Target, an ASCH domain-containing protein from Bacillales: MLHKMKLNERPFTDMKSGKKTIEVRLNDPKRQELSIGDRIEFRKLPELKEKIVVQVISLETFATFEAMYLAIPTQHFGDEGGSLSEMVEATYEIYSLSQEEKWGTLAIGVKLIKER

Starting binder, a 67-residue minibinder: GEEFTEEDRAALKNPERFMRHLRRLRREARQYPAGSPEREAIEYRIERLHRRFREIHGKSLFPKYED

The two are predicted to dock like this:
Amino acid sequence: MLHKMKLNERPFTDMKSGKKTIEVRLNDPKRQELSIGDRIEFRKLPELKEKIVVQVISLETFATFEAMYLAIPTQHFGDEGGSLSEMVEATYEIYSLSQEEKWGTLAIGVKLIKER
Amino acid sequence: GEEFTEEDRAALKNPERFMRHLRRLRREARQYPAGSPEREAIEYRIERLHRRFREIHGKSLFPKYED
């Protein structure tokens, strides 16, 4: 199954280089459609011209983003300079407390695919 | 309206103060049920603060994350 998603330039570059192997999302209905072995095409924001394709190798849910960041070594997110507190606050810039409570969070393990 | 408190305005000046302020607001929000008027008001205030911070500083707090 192929899914289409978007990434800002920094996480996109980190994923393309192999530094970022875990993608962070809400476990909303669209993300609940993911299965291990599926493929995701990520397009780089804002131009949406550059893309990479990855395979889903793991799916792990957490009640909160804080729990996720405590459980998974931070280098996998592509963020080398952030404290736990900084990572949590940056995530809440994107997602609300109510969204986190409603859906929970999803750590998507990915492996880069070199095929087109 | 578009009113910010003195605490909001002080927090908007400094990233570290901003993070502490947002943590306090989220702690307050957790005291109310999701969907309650009190919870929605605090979450809306947090959303407005994020938007204003970006306007003032020309960038988000940590622009590494996207939808």
């Amino acid at each position: 199954m192929l899914h289409k998603m978007k990434l800002n330039e920094r996480p996109f570059t980190d994923m393309k280089s192999g530094k970022k192997t875990i993608e962070v999302r809400l476990n909303d209905p669209k993300r609940q459609e993911l299965s291990i072995g599926d493929r995701i095409e990520f397009r780089k924001l804002p131009e949406l011209k550059e893309k990479i394709v990855v395979q889903v190798i793991s799916l792990e849910t957490f009640a909160t983003f804080e729990a996720m960041y405590l459980a998974i070594p931070t280098q996998h997110f592509g963020d080398e300079g952030g404290s736990l507190s900084e990572m949590v606050e940056a995530t809440y810039e994107i997602y609300s407390l109510s969204q986190e409570e409603k859906w929970g969070t999803l750590a998507i393990g990915v492996k880069l695919i070199k095929e087109r | 309206g578009e009113e910010f408190t003195e605490e909001d305005r002080a927090a908007l000046k400094n990233p570290e103060r901003f993070m502490r302020h947002l943590r306090r607001l989220r702690r307050e929000a957790r005291q109310y049920p999701a969907g309650s008027p009190e919870r929605e008001a605090i979450e809306y205030r947090i959303e407005r603060l994020h938007r204003r911070f970006r306007e003032i500083h020309g960038k988000s707090l940590f622009p590494k994350y996207e939808d």

The site lies mainly on a helical stretch of the target, where acidic E86, E89, E93 and E101 are interspersed with the less polar A90, Y92, I94 and L97. The binder meets it with its second and third helices and its C-terminal loop. All structures and binding effects described here are computed, and it would take experiments to confirm them.

Each mutant is made from, and compared with, the best design so far, called the incumbent. Target residues are marked as such, and all others belong to the binder.

## Mutant 1: H50→L

H50, in helix 3, rests against target E93. Introducing H50→L is predicted to lower binding sharply. The model finds no reliable placement for the mutant. Leucine cannot hydrogen bond as histidine does, and probably makes a poor neighbor for a carboxylate.

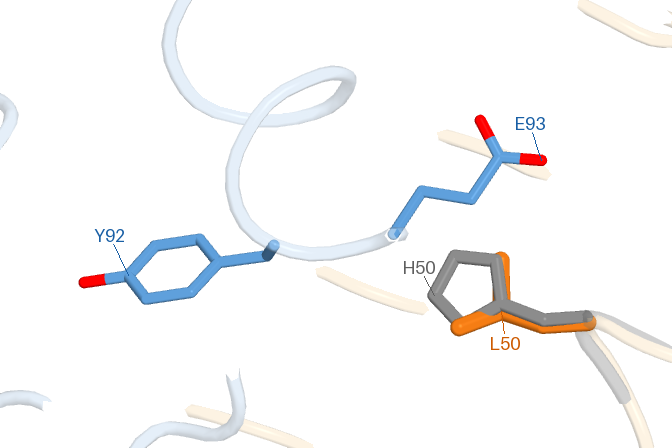
H50→L overlaid on the earlier pose, with the old side chain gray, the new one orange, and target Y92 and E93 blue. Dashes in these pictures mark polar contacts in a single prediction; some don't hold up in repeat predictions, and the text doesn't count them.

## Mutant 2: R26→N/R39→I/F62→M

R26, in helix 2, forms a salt bridge with target E89 and touches target Y92. R39, in helix 3, does the same with target E101 and L97, respectively. F62, in the terminal loop, lies on target E86 and A90, its backbone hydrogen bonded to target E93.

In silico, this mutant's affinity falls far below the incumbent's, and its pose is uncertain. Losing both salt bridges is a plausible cause, though the edits cannot be separated.

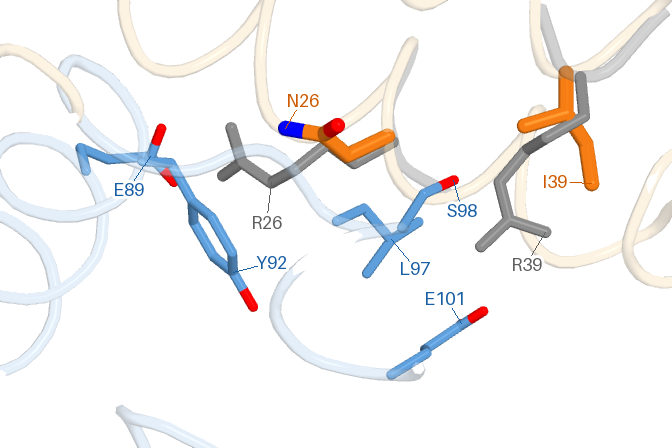
R26→N/R39→I on the earlier pose, with target E89, Y92, L97 and E101.

## Mutant 3: L22→A/E43→D/F62→Y

L22, in helix 2, grazes target E89, while E43, in helix 3, hydrogen bonds to the backbone and side chain of target S98. F62 covers target E86 and A90.

Introduced into this binder, the edits are a predicted setback. They shorten two side chains and add a hydroxyl to a third, but there is no dependable structure to show which change matters.

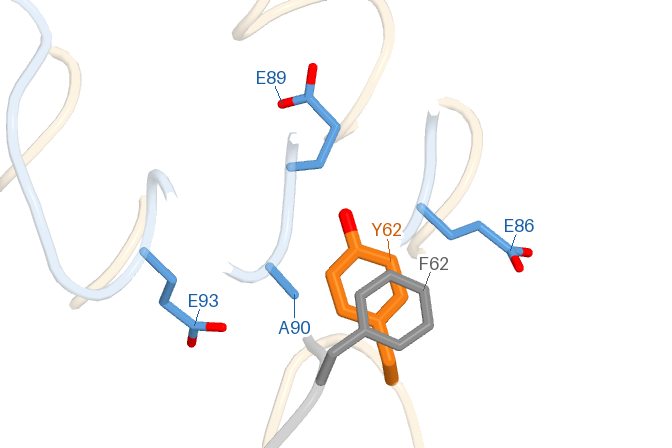
F62→Y on the earlier pose, with target E86, E89, A90 and E93.

## Mutant 4: R39→L/L61→F/D67→K

R39 contacts target L97 and E101. In the terminal loop, the L61 backbone hydrogen bonds to target E93, and D67 brushes target R25, L45 and I94.

For this mutant, we would expect weaker binding than the incumbent's. Its contacts are unresolved, although leucine's inability to form the salt bridge of R39 may contribute.

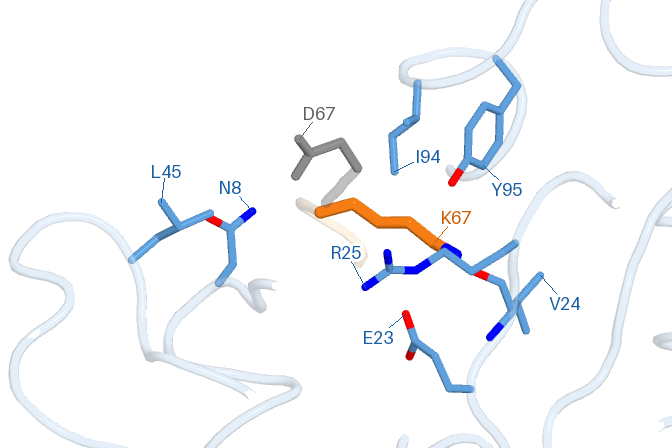
D67→K on the earlier pose, with target R25, L45, I94 and Y95.

## Mutant 5: A34→I/E43→R/F62→Y

A34, in the loop between helices 2 and 3, just reaches target S98 and E101. E43 hydrogen bonds to target S98, and F62 sits on target E86 and A90.

If these edits are made, modelled binding is much poorer, with no clear docking position. One suspect is E43→R, which replaces a hydrogen-bond acceptor with a long, positively charged donor.

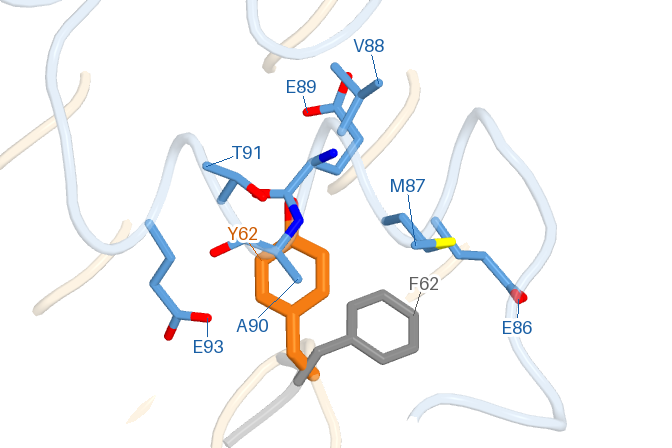
F62→Y on the earlier pose, with target E86, A90 and E93.

## Mutant 6: L22→Q

L22 makes only glancing contact with target E89. Predicted affinity after L22→Q is improved, and this mutant becomes the incumbent.

Q22 settles against target E89, and M19, also in helix 2, gains contact with target S85. An amide probably suits the neighboring carboxylate better than a hydrocarbon does. The gain comes despite lost hydrogen bonds from R23 to target S85, from E43 to the target S98 backbone, and from the F62 backbone to target E93.

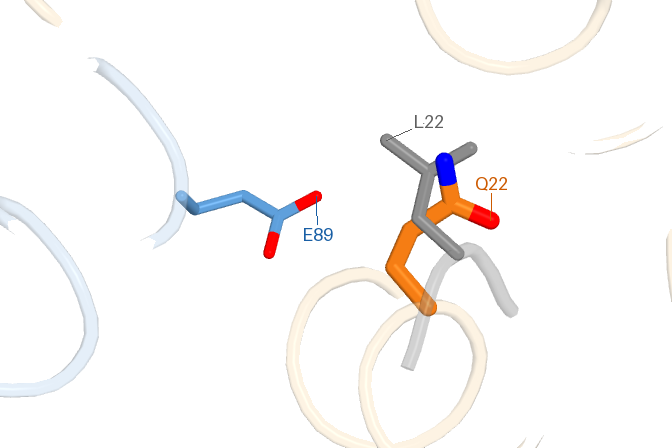
L22→Q beside target E89.

## Mutant 7: E43→K/F62→R/P63→D

In the incumbent, which now carries Q22, E43 hydrogen bonds to target S98, F62 touches target E86, and P63 skims target R10.

Introducing these edits is expected to lower binding greatly, and no trustworthy pose emerges. Like arginine before it, lysine at position 43 cannot accept a hydrogen bond, though either loop edit could also be responsible.

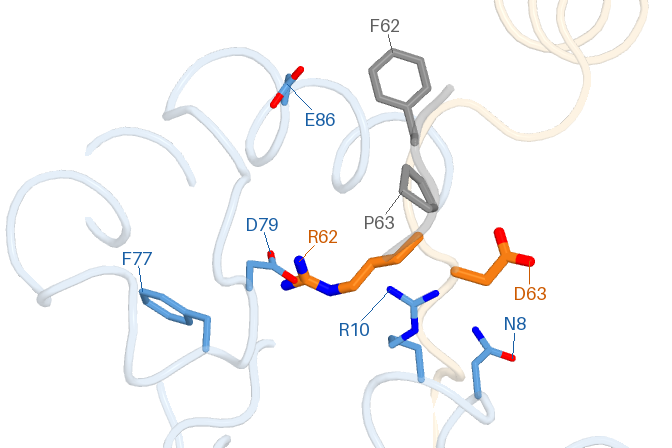
F62→R/P63→D on the earlier pose, with target N8, R10, D79 and E86.

## Mutant 8: R39→Y/H50→K/K64→Y

R39 spans target L97 and E101. H50 now hydrogen bonds to target E89 as well as touching target E93, while K64 lightly contacts target R10 and P11.

In silico, affinity declines steeply relative to the incumbent. The mutant cannot be placed with confidence. Disturbing two polar contacts of helix 3 at once may be costly, but no edit is isolated.

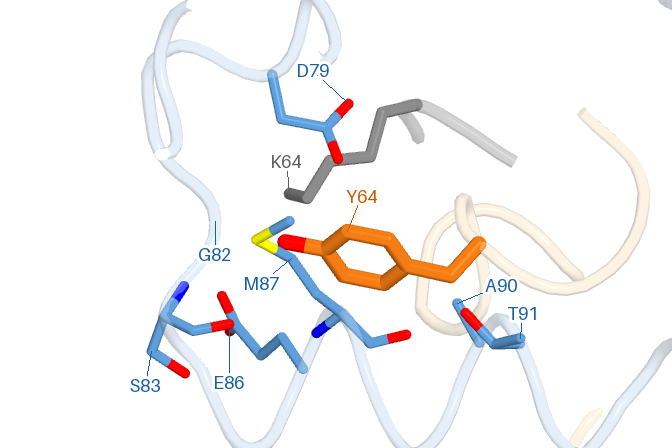
K64→Y on the earlier pose, with target D79, E86 and A90.

## Mutant 9: R39→S

R39 lies along target L97 and pairs its charge with target E101. Introduced alone, R39→S is a large setback for predicted binding, and the pose becomes unreliable. Serine has neither arginine's charge nor its reach, so the loss could reflect the missing salt bridge, the missing packing, or both.

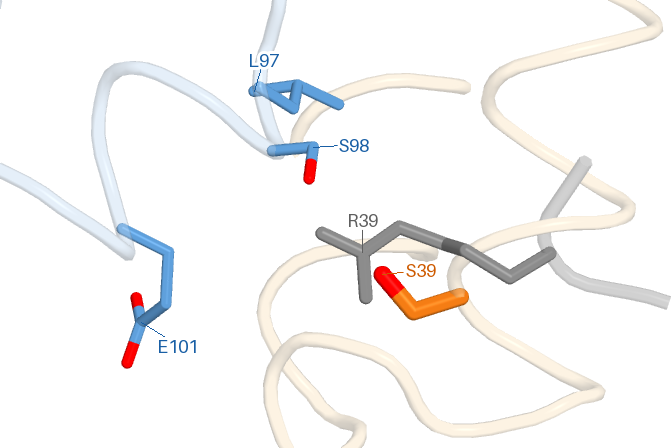
R39→S with target L97, S98 and E101.

## Mutant 10: E43→D/L61→F/K64→H

E43 hydrogen bonds to target S98, L61 now has no persistent target contact, and K64 grazes target R10 and P11. For this mutant, we would expect binding to be weaker than the incumbent's.

D43 keeps the bond to target S98, the F61 backbone bonds to target E93, and H64 finds no lasting partner. These contacts do not explain the decline.

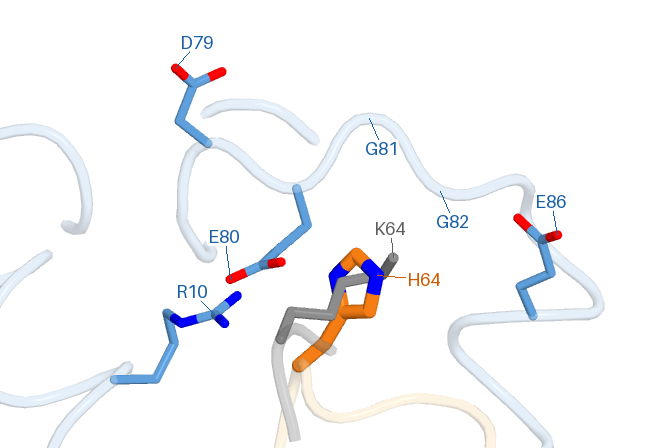
K64→H with target R10, D79, E80 and E86.

## Mutant 11: R39→V/E43→N/K64→M

R39 engages target L97 and E101, E43 bonds to target S98, and K64 brushes target R10 and P11. If these edits are made, binding is predicted to be far poorer.

No convincing complex results. Valine, like serine, may be too short for position 39, although two other charges disappear at the same time.

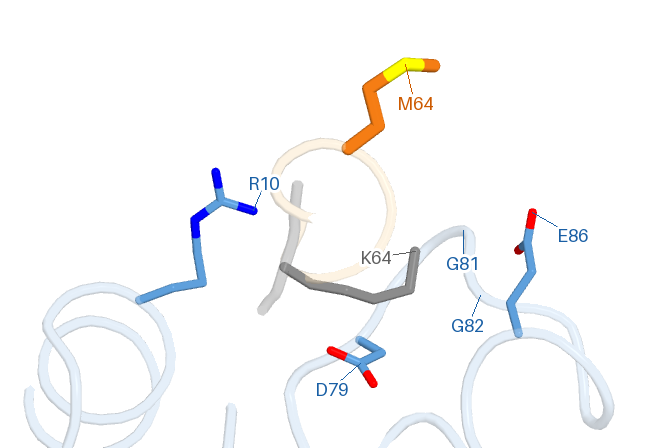
K64→M on the earlier pose, with target R10, D79 and E86.

## Mutant 12: H50→K/K64→H/Y65→H

H50 contacts target E89 and E93, K64 skims target R10 and P11, and Y65 rests on target A90. Computed affinity after these edits is reduced.

K50 hydrogen bonds to the backbone of target Y92, H64 meets target E80, and H65 meets target I94. In helix 2, R26 reaches target L97, and R30 gains a hydrogen bond to target Y92 and a salt bridge to target E100. These additions may fail to repay the loss of H50's fit against the two glutamates.

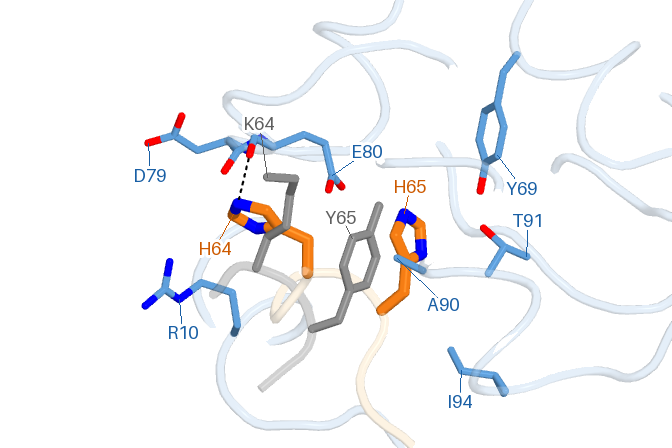
K64→H/Y65→H with target E80, A90 and I94.

## Mutant 13: R30→M/F62→L/P63→I

R30 leans on target L97 and F62 on target E86, while P63 just reaches target R10. Introduced together, the edits are a major setback for modelled binding.

The pose is undetermined, leaving the cause open. Removing a positive charge near an acidic surface could matter, as could freeing the loop from proline's constraint.

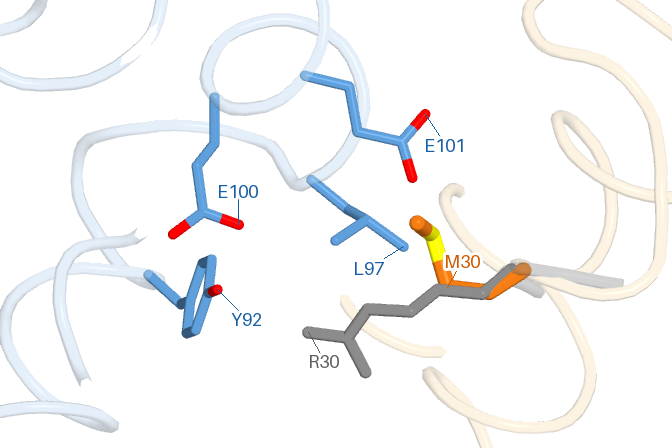
R30→M on the earlier pose, with target Y92, L97, E100 and E101.

## Mutant 14: R39→F/L61→F/K64→H

R39 touches target L97 and forms a salt bridge with target E101. L61 lacks a stable partner, and K64 grazes target R10 and P11. For this mutant, we would expect stronger binding than the incumbent's, and all three edits are carried forward with Q22.

F39 lies across target L97, S98 and E101. F61 covers target E86, E89 and E93, with a backbone hydrogen bond to the last, while H64 only brushes target R10. R26 adds a salt bridge to target E66 and contact with target L97, which R30 leaves for target T64.

The salt bridge at position 39 thus appears dispensable here, perhaps because broad rings can pack against the methylene groups of glutamates. Mutant 10 shares both loop edits yet loses ground, which points toward F39, but that mutant also differs at position 43.

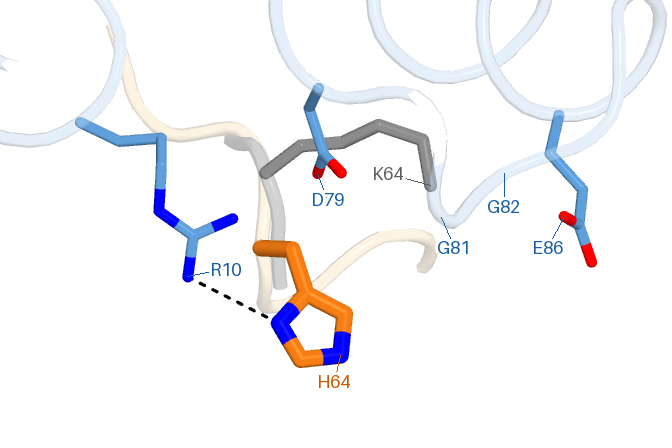
K64→H with target R10, D79 and E86.

## Mutant 15: P15→E

P15, early in helix 2, makes no sustained contact with the target. If P15→E is made, predicted binding is much poorer and the pose is in doubt. Direct contacts offer no explanation. Proline may help set the start of the helix, or the acidic site may repel the added glutamate.

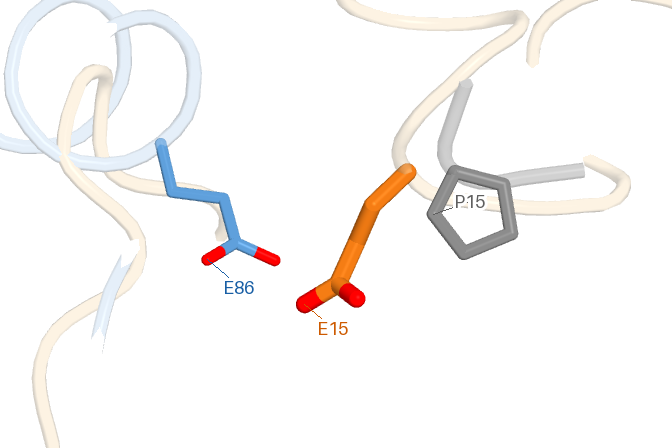
P15→E on the earlier pose, with target E86.

## Mutant 16: M19→I/A34→L/Y65→H

M19 lies over target S85, E86 and E89, A34 touches target E101, and Y65 covers target A90 and I94. Predicted affinity after these edits is essentially unchanged, and the incumbent stays.

L34 spreads over target S98, E101 and K102, but I19 keeps only target S85, and H65 merely skims target K6, N8, E23 and R25. Gains and losses in packing may roughly cancel.

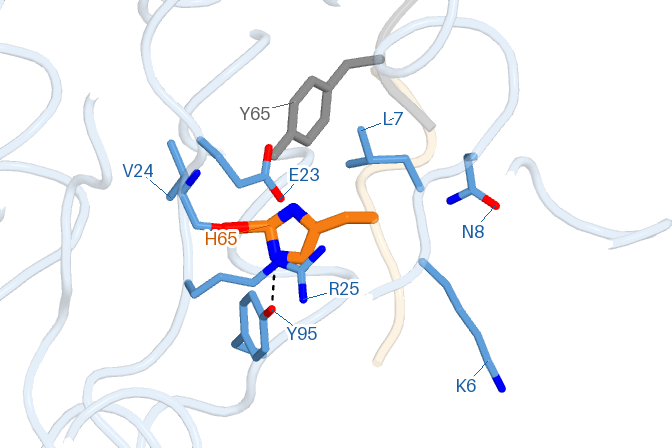
Y65→H, with the old binder overlaid on the new pose, near target K6, N8, E23 and R25.

## Mutant 17: E43→D/S60→G/Y65→H

E43 hydrogen bonds to the backbone and side chain of target S98, S60 grazes target E93, and Y65 rests on target A90 and I94. Introducing these edits is predicted to raise binding, and the mutant becomes the incumbent.

D43 keeps both bonds to target S98, and also touches target L97 and bonds to its backbone. Nearby, E40 gains a hydrogen bond to target S98, and I46 meets target L97. H65 lies against target R25 and Y95, hydrogen bonding to the tyrosine, while G60 remains marginal.

The shorter aspartate may draw helix 3 closer, and glycine may let the loop adjust. Both D43 and H65 also occur in mutants that bring no gain, so any benefit probably depends on context.

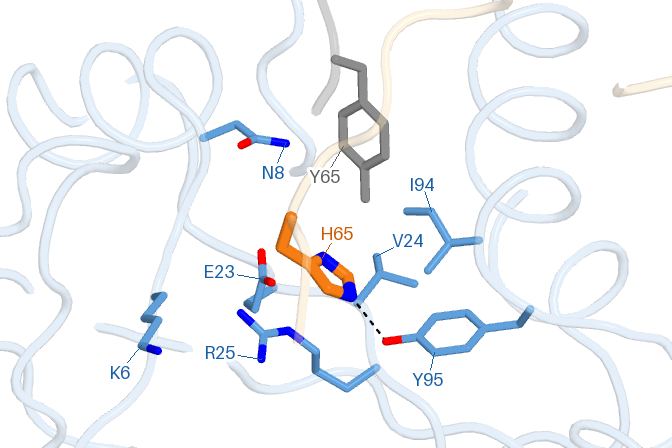
Y65→H, with the old binder overlaid on the new pose, near target R25, I94 and Y95.

## Mutant 18: R26→L/I46→L/D67→Y

R26 forms salt bridges with target E66 and E89 and lies against target Y92 and L97. I46 also touches target L97, while D67 has no regular partner.

In silico, affinity drops far below the incumbent's, with no credible pose. The loss of R26's salt bridges seems the likeliest cause and agrees with mutant 2, though neither mutant isolates it.

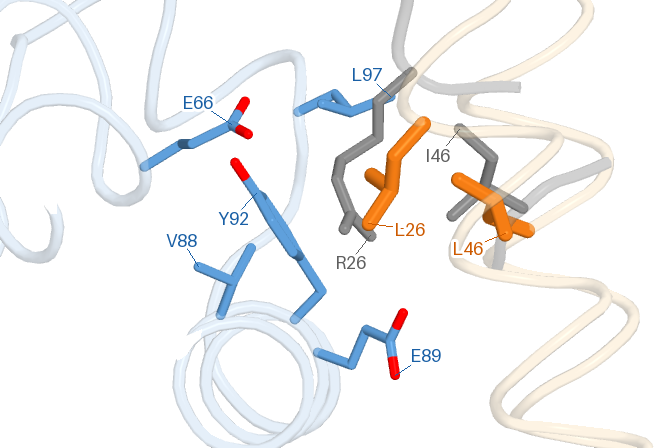
R26→L/I46→L with target E66, E89, Y92 and L97.

## What the target asks of a binder

The best design overall is mutant 17, which carries L22→Q/R39→F/E43→D/S60→G/L61→F/K64→H/Y65→H. Its interface is modelled with confidence, and its predicted binding is far better than the starting binder's.

Final sequence: GEEFTEEDRAALKNPERFMRHQRRLRREARQYPAGSPEFEAIDYRIERLHRRFREIHGKGFFPHHED

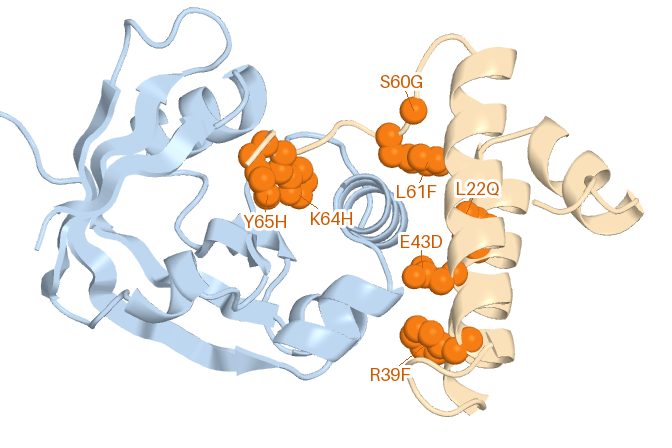
The final complex, with the target pale blue, the binder pale orange, and side chains that differ from the start as orange spheres.

The predictions favor polar and basic partners for the target's glutamates. Q22, R26 and H50 converge on target E89, and R26 and R30 between them also pair with target E66 and E100. Single edits support glutamine at 22 and histidine at 50 over leucine, whereas the case for the arginines rests on contacts and combined edits.

Around target L97 and S98, the favored arrangement is a large side chain at 39, phenylalanine in the best design, beside I46 and a carboxylate at 43 that accepts hydrogen bonds. In the terminal loop, it is F61 lying along target E86 to E93, the backbones of P63 and H64 bonding to target N8, and H65 bonding to target Y95.

The predictions disfavor serine at 39, leucine at 50 and glutamate in place of P15, even though that proline lies outside the interface. With less certainty, because the edits come in groups, they also argue against a positive charge at 43 and against replacing R26 or F62.